Side-chain swaps in a nanobody against a putative quinol monooxygenase

The target was a putative quinol monooxygenase from Marinomonas.

Target sequence: MFAAKEVFKERDIEIGSGSDGTASAGLPSQFDKGYFITAELRITDPNRVEETKARFKELCAITREEAGCTLFELHEFEEEPTKLMLWERFDSEEAFHFHHNAPYTIALKDKGLTEIVSIHQSDMV

Starting nanobody, numbered sequentially along the chain: DVQLVESGGGLVQAGGSLRLSCAASGFTFSKYQMYWGRQAPGKGREWVSGINPNGSLTAYASSVKGRFTISRDNAKNTLYLQMNNLKPEDTALYYCVKFEYDNSDDLYFDSGTQYWGQGTQVTVSS

In silico complex, binder last:
């Protein structure tokens, strides 16, 4: 288990802290700051890169259907095939916890296909 | 003891509707995220829809979005799934699921405990 509590501690946030916006259901068209997460992941088995990406793409698709999720994207790096980045925006911390505690999120994490290299909560300026 | 009792399943023609209910007891229903899951013959279990404690946040599998509506009545300790425009591929045993996690504001969990009911069968004929 990586240090999930560190994401909730403002001193561990490398990009901005706190939130002064209001939540907007599914759309970033209202001016609100949102609840942003960036996570760098490492694929633990280089022979399972394509499987790992496919399963995380499935998670992205499910997560984007959550009412409180406005961004959930998996990015890869050409020169680092085992490196992934997740870019996430939720309307609120409660919406993030809805996703984070969802059985499909937990089930994917339990497969052990990645480890978290870093994870940061931030605010849009 | 946690008890989840699903009802409302049955045989329905494609294009039809059903409303599933789940009666919950043995815990403070209004404090927990609740889900519907299903298992088609010969397939693994899959998540269908979820709802947060106060009902303000919902999620749907892409295969059911726009056709299914999850809701809850915390005064009656009941979870619902309204299923419209049913298709043969919706044929499955449908489960009410209580998800419980052990946390104290942690961002990520190792695991959570899932309580599943016995299920209610939905069969959609073409």
């Amino acid at each position: 288990m990586f240090a999930a509590k560190e994401v909730f501690k403002e001193r561990d946030i490398e990009i901005g802290s706190g939130s002064d916006g209001t939540a907007s259901a599914g759309l970033p068209s209202q001016f609100d700051k949102g609840y942003f997460i960036t996570a760098e992941l490492r694929i633990t088995d280089p022979n399972r890169v394509e499987e790992t990406k496919a399963r995380f793409k499935e998670l992205c698709a499910i997560t984007r259907e959550e009412a409180g999720c406005t961004l959930f994207e998996l990015h890869e790096f050409e020169e680092e095939p085992t490196k992934l980045m997740l870019w996430e925006r939720f309307d609120s911390e409660e919406a993030f916890h809805f996703h984070h505690n969802a059985p499909y999120t937990i089930a994917l994490k339990d497969k052990g296909l990645t480890e978290i290299v870093s994870i940061h909560q931030s605010d849009m300026v | 003891d946690v008890q989840l009792v699903e009802s409302g399943g049955g045989l329905v023609q494609a294009g039809g509707s059903l409303r599933l209910s789940c009666a919950a007891s043995g815990f403070t229903f209004s404090k927990y995220q609740m889900y519907w899951g299903r298992q088609a013959p010969g397939k693994g279990r899959e998540w269908v829809s979820g709802i947060n404690p106060n009902g303000s946040l919902t999620a749907y599998a892409s295969s059911v979005k726009g056709r299914f509506t999850i809701s809850r009545d915390n005064a009656k300790n009941t979870l619902y799934l309204q299923m419209n425009n049913l298709k043969p591929e919706d044929t499955a045993l449908y489960y009410c699921v209580k998800f419980e996690y052990d946390n104290s504001d942690d961002l990520y969990f190792d695991s959570g405990t899932q309580y599943w009911g016995q299920g209610t069968q939905v069969t959609v004929s073409s």

All structures and binding outcomes described here were predicted by computation, and none was measured in an assay.

Design 1. The T58K mutant looked like a step backward in predicted binding. In the starting nanobody, T58 of CDR2 formed a backbone-to-backbone hydrogen bond with target A67. With lysine there, the complex could not be modelled reliably. A main-chain bond does not require threonine, but its β-branched side chain may have helped hold the backbone in position. The starting design was kept.

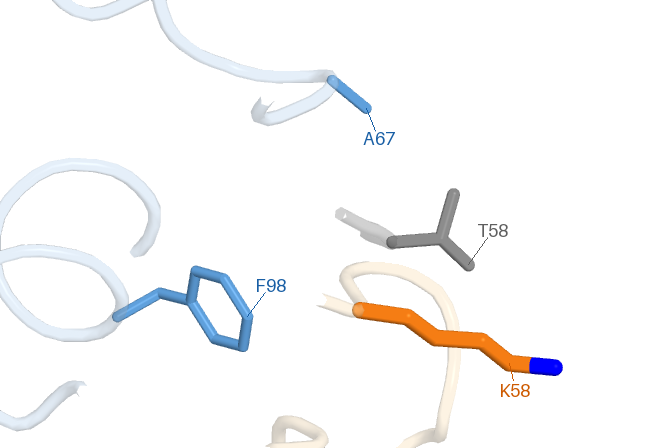
Binder swap T58K beside target A67 and F98, with the old side chain in gray, the new one in orange and target residues in blue. In every panel, a dashed line is a polar contact in that particular model; a bond that most other predictions lack is treated as absent in the text.

Design 2. A59Y was predicted to come out far ahead of the starting design. The small CDR2 alanine had touched target E66 and F98, and tyrosine kept both contacts while extending to I62 and E65 on a target helix. The ring probably covered surface that a methyl group could not reach. Elsewhere, binder S56 gained a hydrogen bond to target E94, binder K65 gained one to the backbone of target E65, and binder F99 met target A102, although binder F109 lost its backbone bond to target K109. A59Y was carried forward.

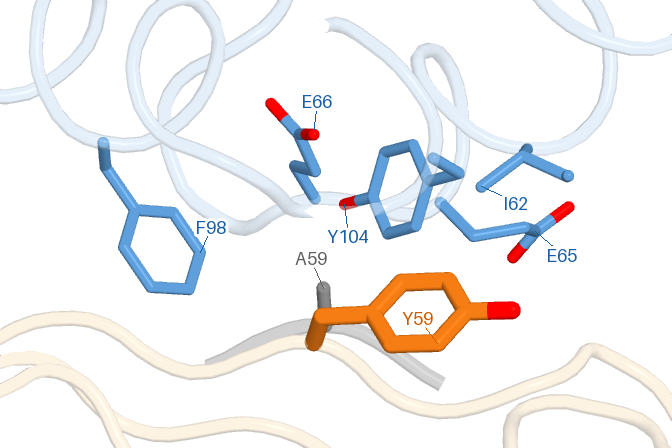
Binder swap A59Y among target I62, E65, E66, F98 and Y104.

Design 3. Against the target, Y59L+Y101D made for a far worse predicted binder than the best design so far. Binder Y59 had covered target I62, E65, E66 and F98, while Y101 in CDR3 had hydrogen-bonded to target N101 and lain against N101 and I106. No dependable binding mode emerged for the mutant. Losing two aromatic rings and introducing a charge could both have been costly, but the swaps were not separated. Neither was retained.

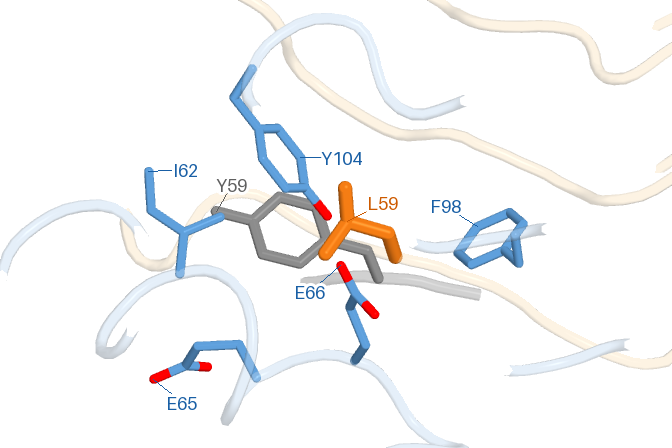
Binder swap Y59L with target I62, E65, E66, F98 and Y104.

Design 4. With S111W, the nanobody was expected to bind less readily than the best design so far. S111 in CDR3 had only grazed target I106 and D110, whereas tryptophan packed against both and against target K109. Binder L107 also reached target Q121. However, binder Y59 exchanged target E66 for Y104, and binder K65 lost its hydrogen bond to the target E65 backbone. The bulky indole may have gained local packing at the expense of the wider fit, and serine was kept.

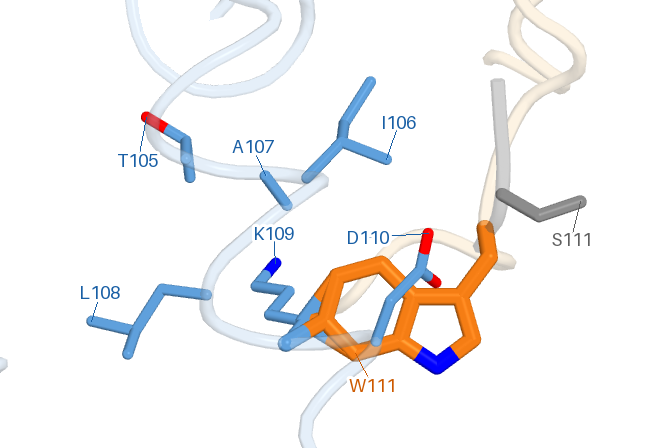
Binder swap S111W beside the target stretch from T105 to D110.

Design 5. The Y35R mutant looked like a large step backward in the predictions. Binder Y35, in CDR1, had rested on target A102 and P103, and the arginine variant could not be placed with confidence. Alanine and proline offer a nonpolar surface that suits an aromatic ring and would probably do little to compensate a buried charge. The swap was dropped.

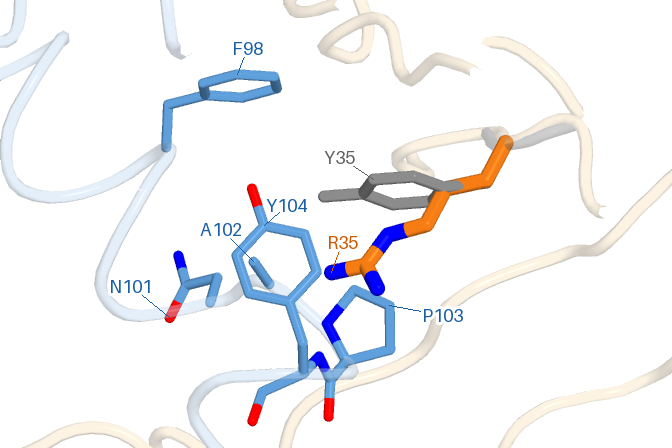
Binder swap Y35R, laid onto the earlier design's pose, near target F98, N101, A102, P103 and Y104.

Design 6. L57Y+Y59A was predicted to fall far behind the best design so far. In CDR2, L57 had fitted against target A67, E94, A95 and F98, and Y59 against target I62, E65, E66 and F98. The mutant's pose was too uncertain to assign new contacts. Restoring alanine undid the favorable swap of design 2 and probably explained part of the loss. Tyrosine may also have crowded the leucine site, although its own effect was not isolated. Both swaps were discarded.

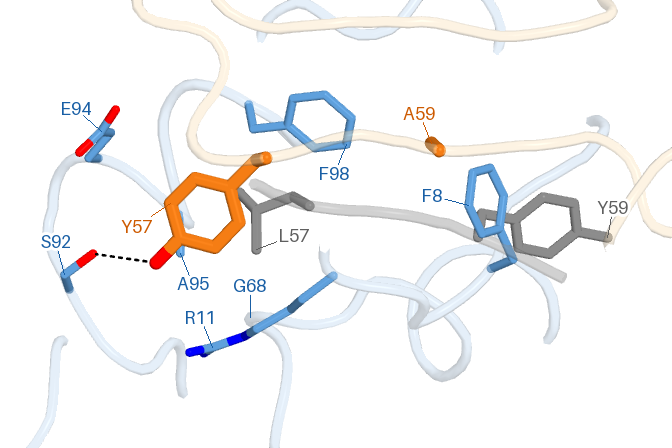
Binder swaps L57Y+Y59A with nearby target residues, including G68, S92, E94, A95 and F98.

Design 7. Q33S made for a much poorer binder in the model. Q33 in CDR1 had both packed against target F98 and hydrogen-bonded to its backbone, whereas serine scarcely reached that residue. The hydrogen bonds from binder S56 and K65 to target E94 and E65 also disappeared, as did the contact between binder L57 and target A67. Serine was apparently too short to do the work of glutamine, which was retained.

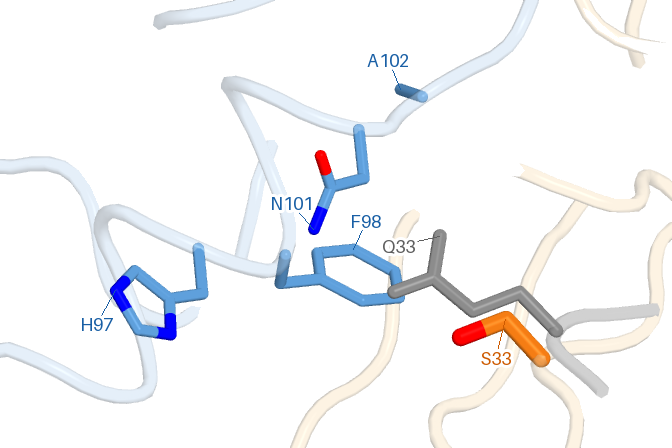
Binder swap Q33S near target H97, F98, N101 and A102.

Design 8. Carrying F99Y+Y108W, both in CDR3, the nanobody was predicted to bind less readily. Binder F99 had contacted target N101, A102, P103 and I106, but tyrosine kept only the last two. At binder position 108, tryptophan preserved the contact with target I116 and added one with target K109. Among other shifts, binder F109 regained its backbone bond to target K109, while binder K65 lost its bond to the target E65 backbone. Larger side chains may have suited this loop poorly, but neither swap could be blamed alone, and neither was kept.

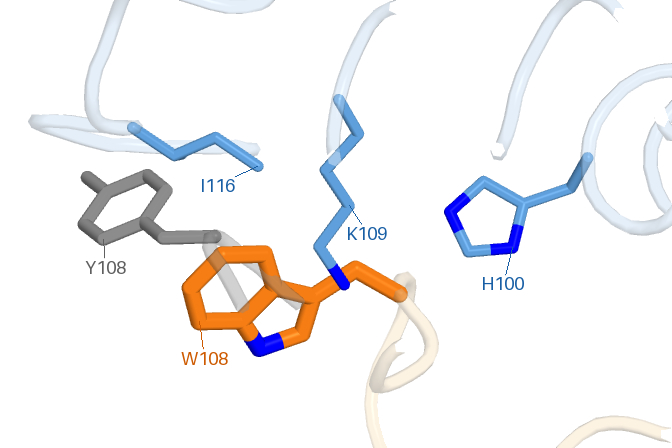
Binder swap Y108W near target H100, K109 and I116, with the old binder laid onto the new pose.

Design 9. The D105L mutant looked like a setback for predicted binding. D105 in CDR3 had made no consistent contact with the target, whereas leucine reached target F96 and Q121. The pose shifted, and although binder Y59 picked up target Y104, the hydrogen bonds from binder S56 and K65 were lost, along with the contact between binder F99 and target A102. The new hydrophobic contact may have drawn the nanobody away from a better orientation. Aspartate was kept.

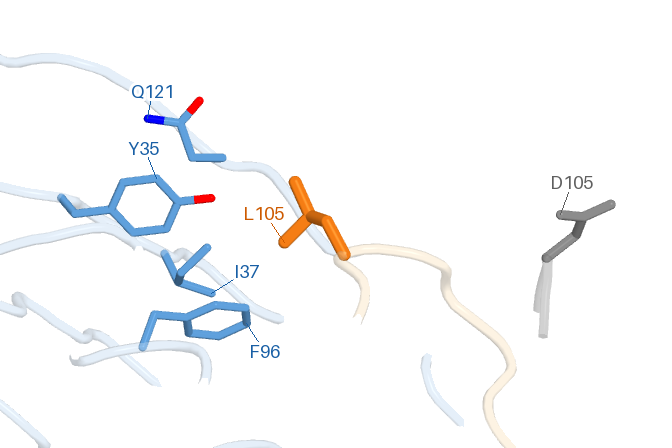
Binder swap D105L near target Y35, I37, F96 and Q121, with the old binder laid onto the new pose.

Design 10. N54K was expected to come out about level with the best design so far. Both asparagine and lysine at this CDR2 position only brushed target E94, so the added positive charge produced no salt bridge. Binder F109 recovered its backbone bond to target K109, without evident benefit. Position 54 seemed peripheral in this pose, and the swap was not carried forward.

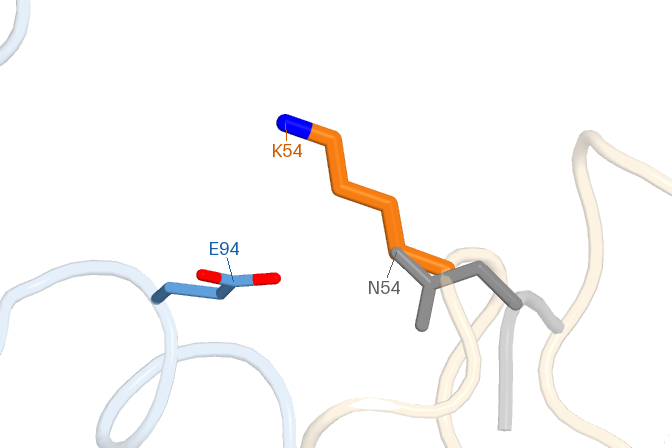
Binder swap N54K beside target E94.

Design 11. Against the target, N54Q+T58I made for a worse predicted binder. The local CDR2 contacts hardly changed: glutamine still only skimmed target E94, and isoleucine preserved the main-chain hydrogen bond with target A67. The losses lay elsewhere, in the hydrogen bonds from binder S56 to target E94 and from binder K65 to the target E65 backbone. A subtle rearrangement around CDR2 was plausible, but the contacts did not show which swap was responsible. Both were set aside.

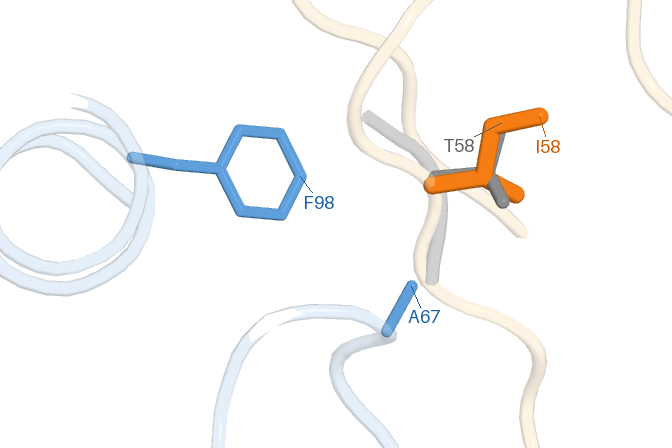
Binder swap T58I with target A67 and F98.

Design 12. With Q33A+F99R, the nanobody was computed to bind far less readily than the best design so far. Q33 in CDR1 had held target F98, and F99 in CDR3 had covered target N101, A102, P103 and I106. The mutant gave no trustworthy pose. Alanine could not supply the glutamine's side-chain hydrogen bond, and arginine brought a charge to a largely nonpolar patch, so either swap could have contributed. Neither was adopted.

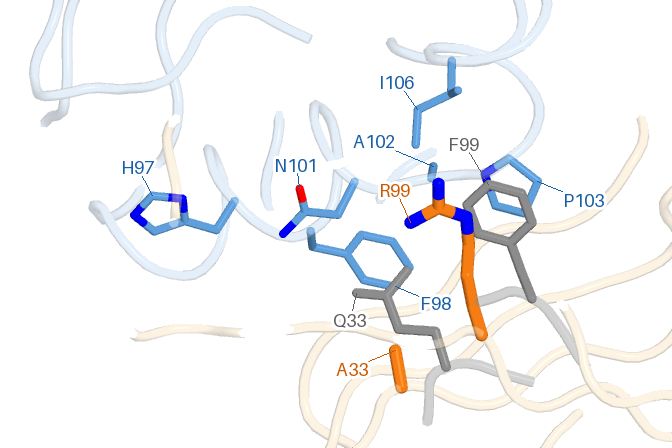
Binder swaps Q33A+F99R among target H97, F98, N101, A102, P103 and I106.

Design 13. The Q33N mutant looked like a major step backward in predicted binding. Asparagine still packed against target F98 but no longer hydrogen-bonded to its backbone. Binder Y35, S56 and L57 also lost their respective interactions with target A102, E94 and A67. Because asparagine carries the same amide on a chain one methylene shorter, this result and Q33S together suggested that reach mattered at this CDR1 position. Glutamine stayed.

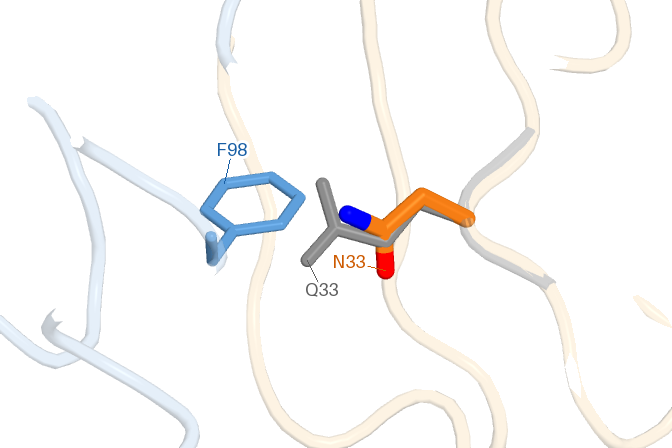
Binder swap Q33N beside target F98, with the old binder laid onto the new pose.

Design 14. F109W+D110S was predicted to come out ahead of the best design so far. In CDR3, F109 had lacked a stable target contact, and tryptophan only lightly touched target H100. Binder D110 had sat at the edge of contact with target I106, K109 and D110, whereas serine hydrogen-bonded to target N101 and packed against I106. A small neutral hydroxyl may have fitted better than a carboxylate near the target's own aspartate, although the gain could be assigned only to the pair. Both swaps were carried forward with A59Y.

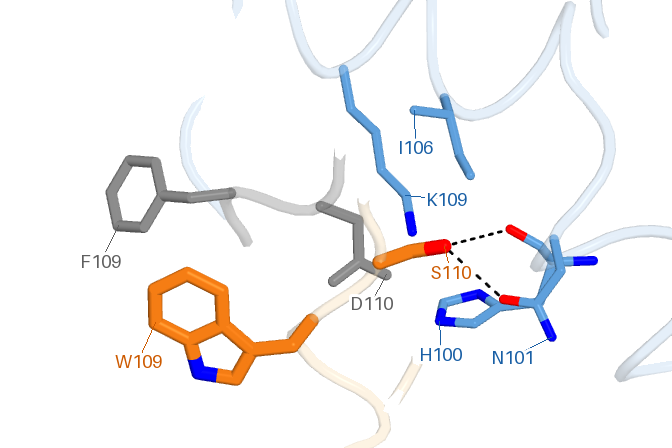
Binder swaps F109W+D110S near target H100, N101, I106 and K109.

Design 15. Y59F+Y101F made for a weaker modelled binder than the best design so far. In CDR2, F59 contacted target I62, E65, E66, F98 and Y104, just as tyrosine had in design 14. In CDR3, F101 likewise kept the contact with target N101, and binder Y108 added packing against target F96 and H100. The contacts therefore did not explain the decline. One or both hydroxyl groups may have suited the partly polar surroundings, and both tyrosines were retained.

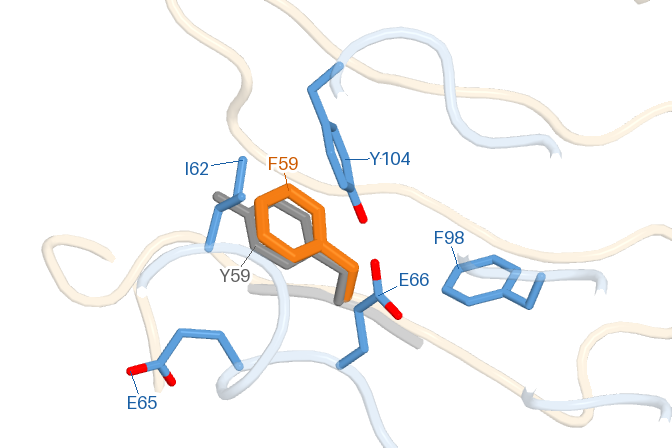
Binder swap Y59F among target I62, E65, E66, F98 and Y104.

Design 16. With F99M, the nanobody was expected to bind more readily than the best design so far. The CDR3 phenylalanine had touched target N101, A102, P103 and I106, while methionine touched only P103. Further along the loop, however, binder Y108 gained packing against I37 and A39 and a hydrogen bond to E88, all in target strands. A slimmer, flexible and still nonpolar side chain may have allowed CDR3 to settle more favorably. The swap was kept.

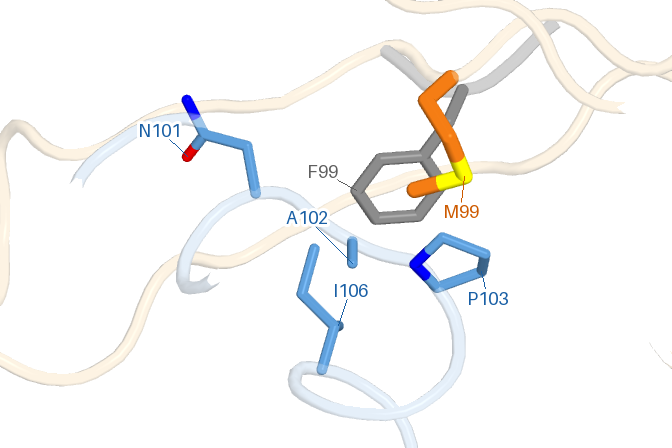
Binder swap F99M near target N101, A102, P103 and I106.

The best design overall was design 16, which carried A59Y+F99M+F109W+D110S. It was predicted to bind far better than the starting nanobody, and its interface was modelled with confidence.

Final sequence: DVQLVESGGGLVQAGGSLRLSCAASGFTFSKYQMYWGRQAPGKGREWVSGINPNGSLTYYASSVKGRFTISRDNAKNTLYLQMNNLKPEDTALYYCVKMEYDNSDDLYWSSGTQYWGQGTQVTVSS

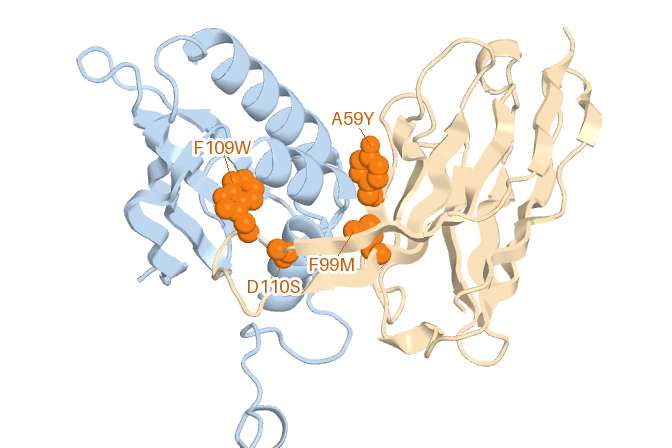
The whole final complex, with the target in pale blue, the binder in pale orange and the side chains that differ from the start as orange spheres.

Taken together, the predictions favored a binder that surrounded target F98 with Q33, N52, L57 and Y59. Position 33 called for glutamine, long enough to reach the target backbone, and position 59 did best with tyrosine, whose ring extended to the helix bearing target I62 and E65. Polar contacts bordered this patch: binder N52 and N54 bonded to target E94, the binder T58 backbone paired with target A67, and binder K65 formed a salt bridge with target E65. The target surface around P103 suited uncharged packing from binder Y35, W47 and M99.

In CDR3, the favored arrangement placed Y108 against the target strands, with a hydrogen bond to target E88, and Y101 against target N101. It also paired a large aromatic at 109, which in the final model lay against target F56, T105, K109 and I116, with a serine at 110 that bonded to target N101 and the H100 backbone. The predictions disfavored shortening binder Q33, placing arginine at 35 or lysine at 58, and adding hydrophobic bulk at 105 or 111, as well as every combination tried that removed Y59. Extra contacts at a swapped residue were not enough on their own, and the predictions appeared to reward the fit of the whole interface.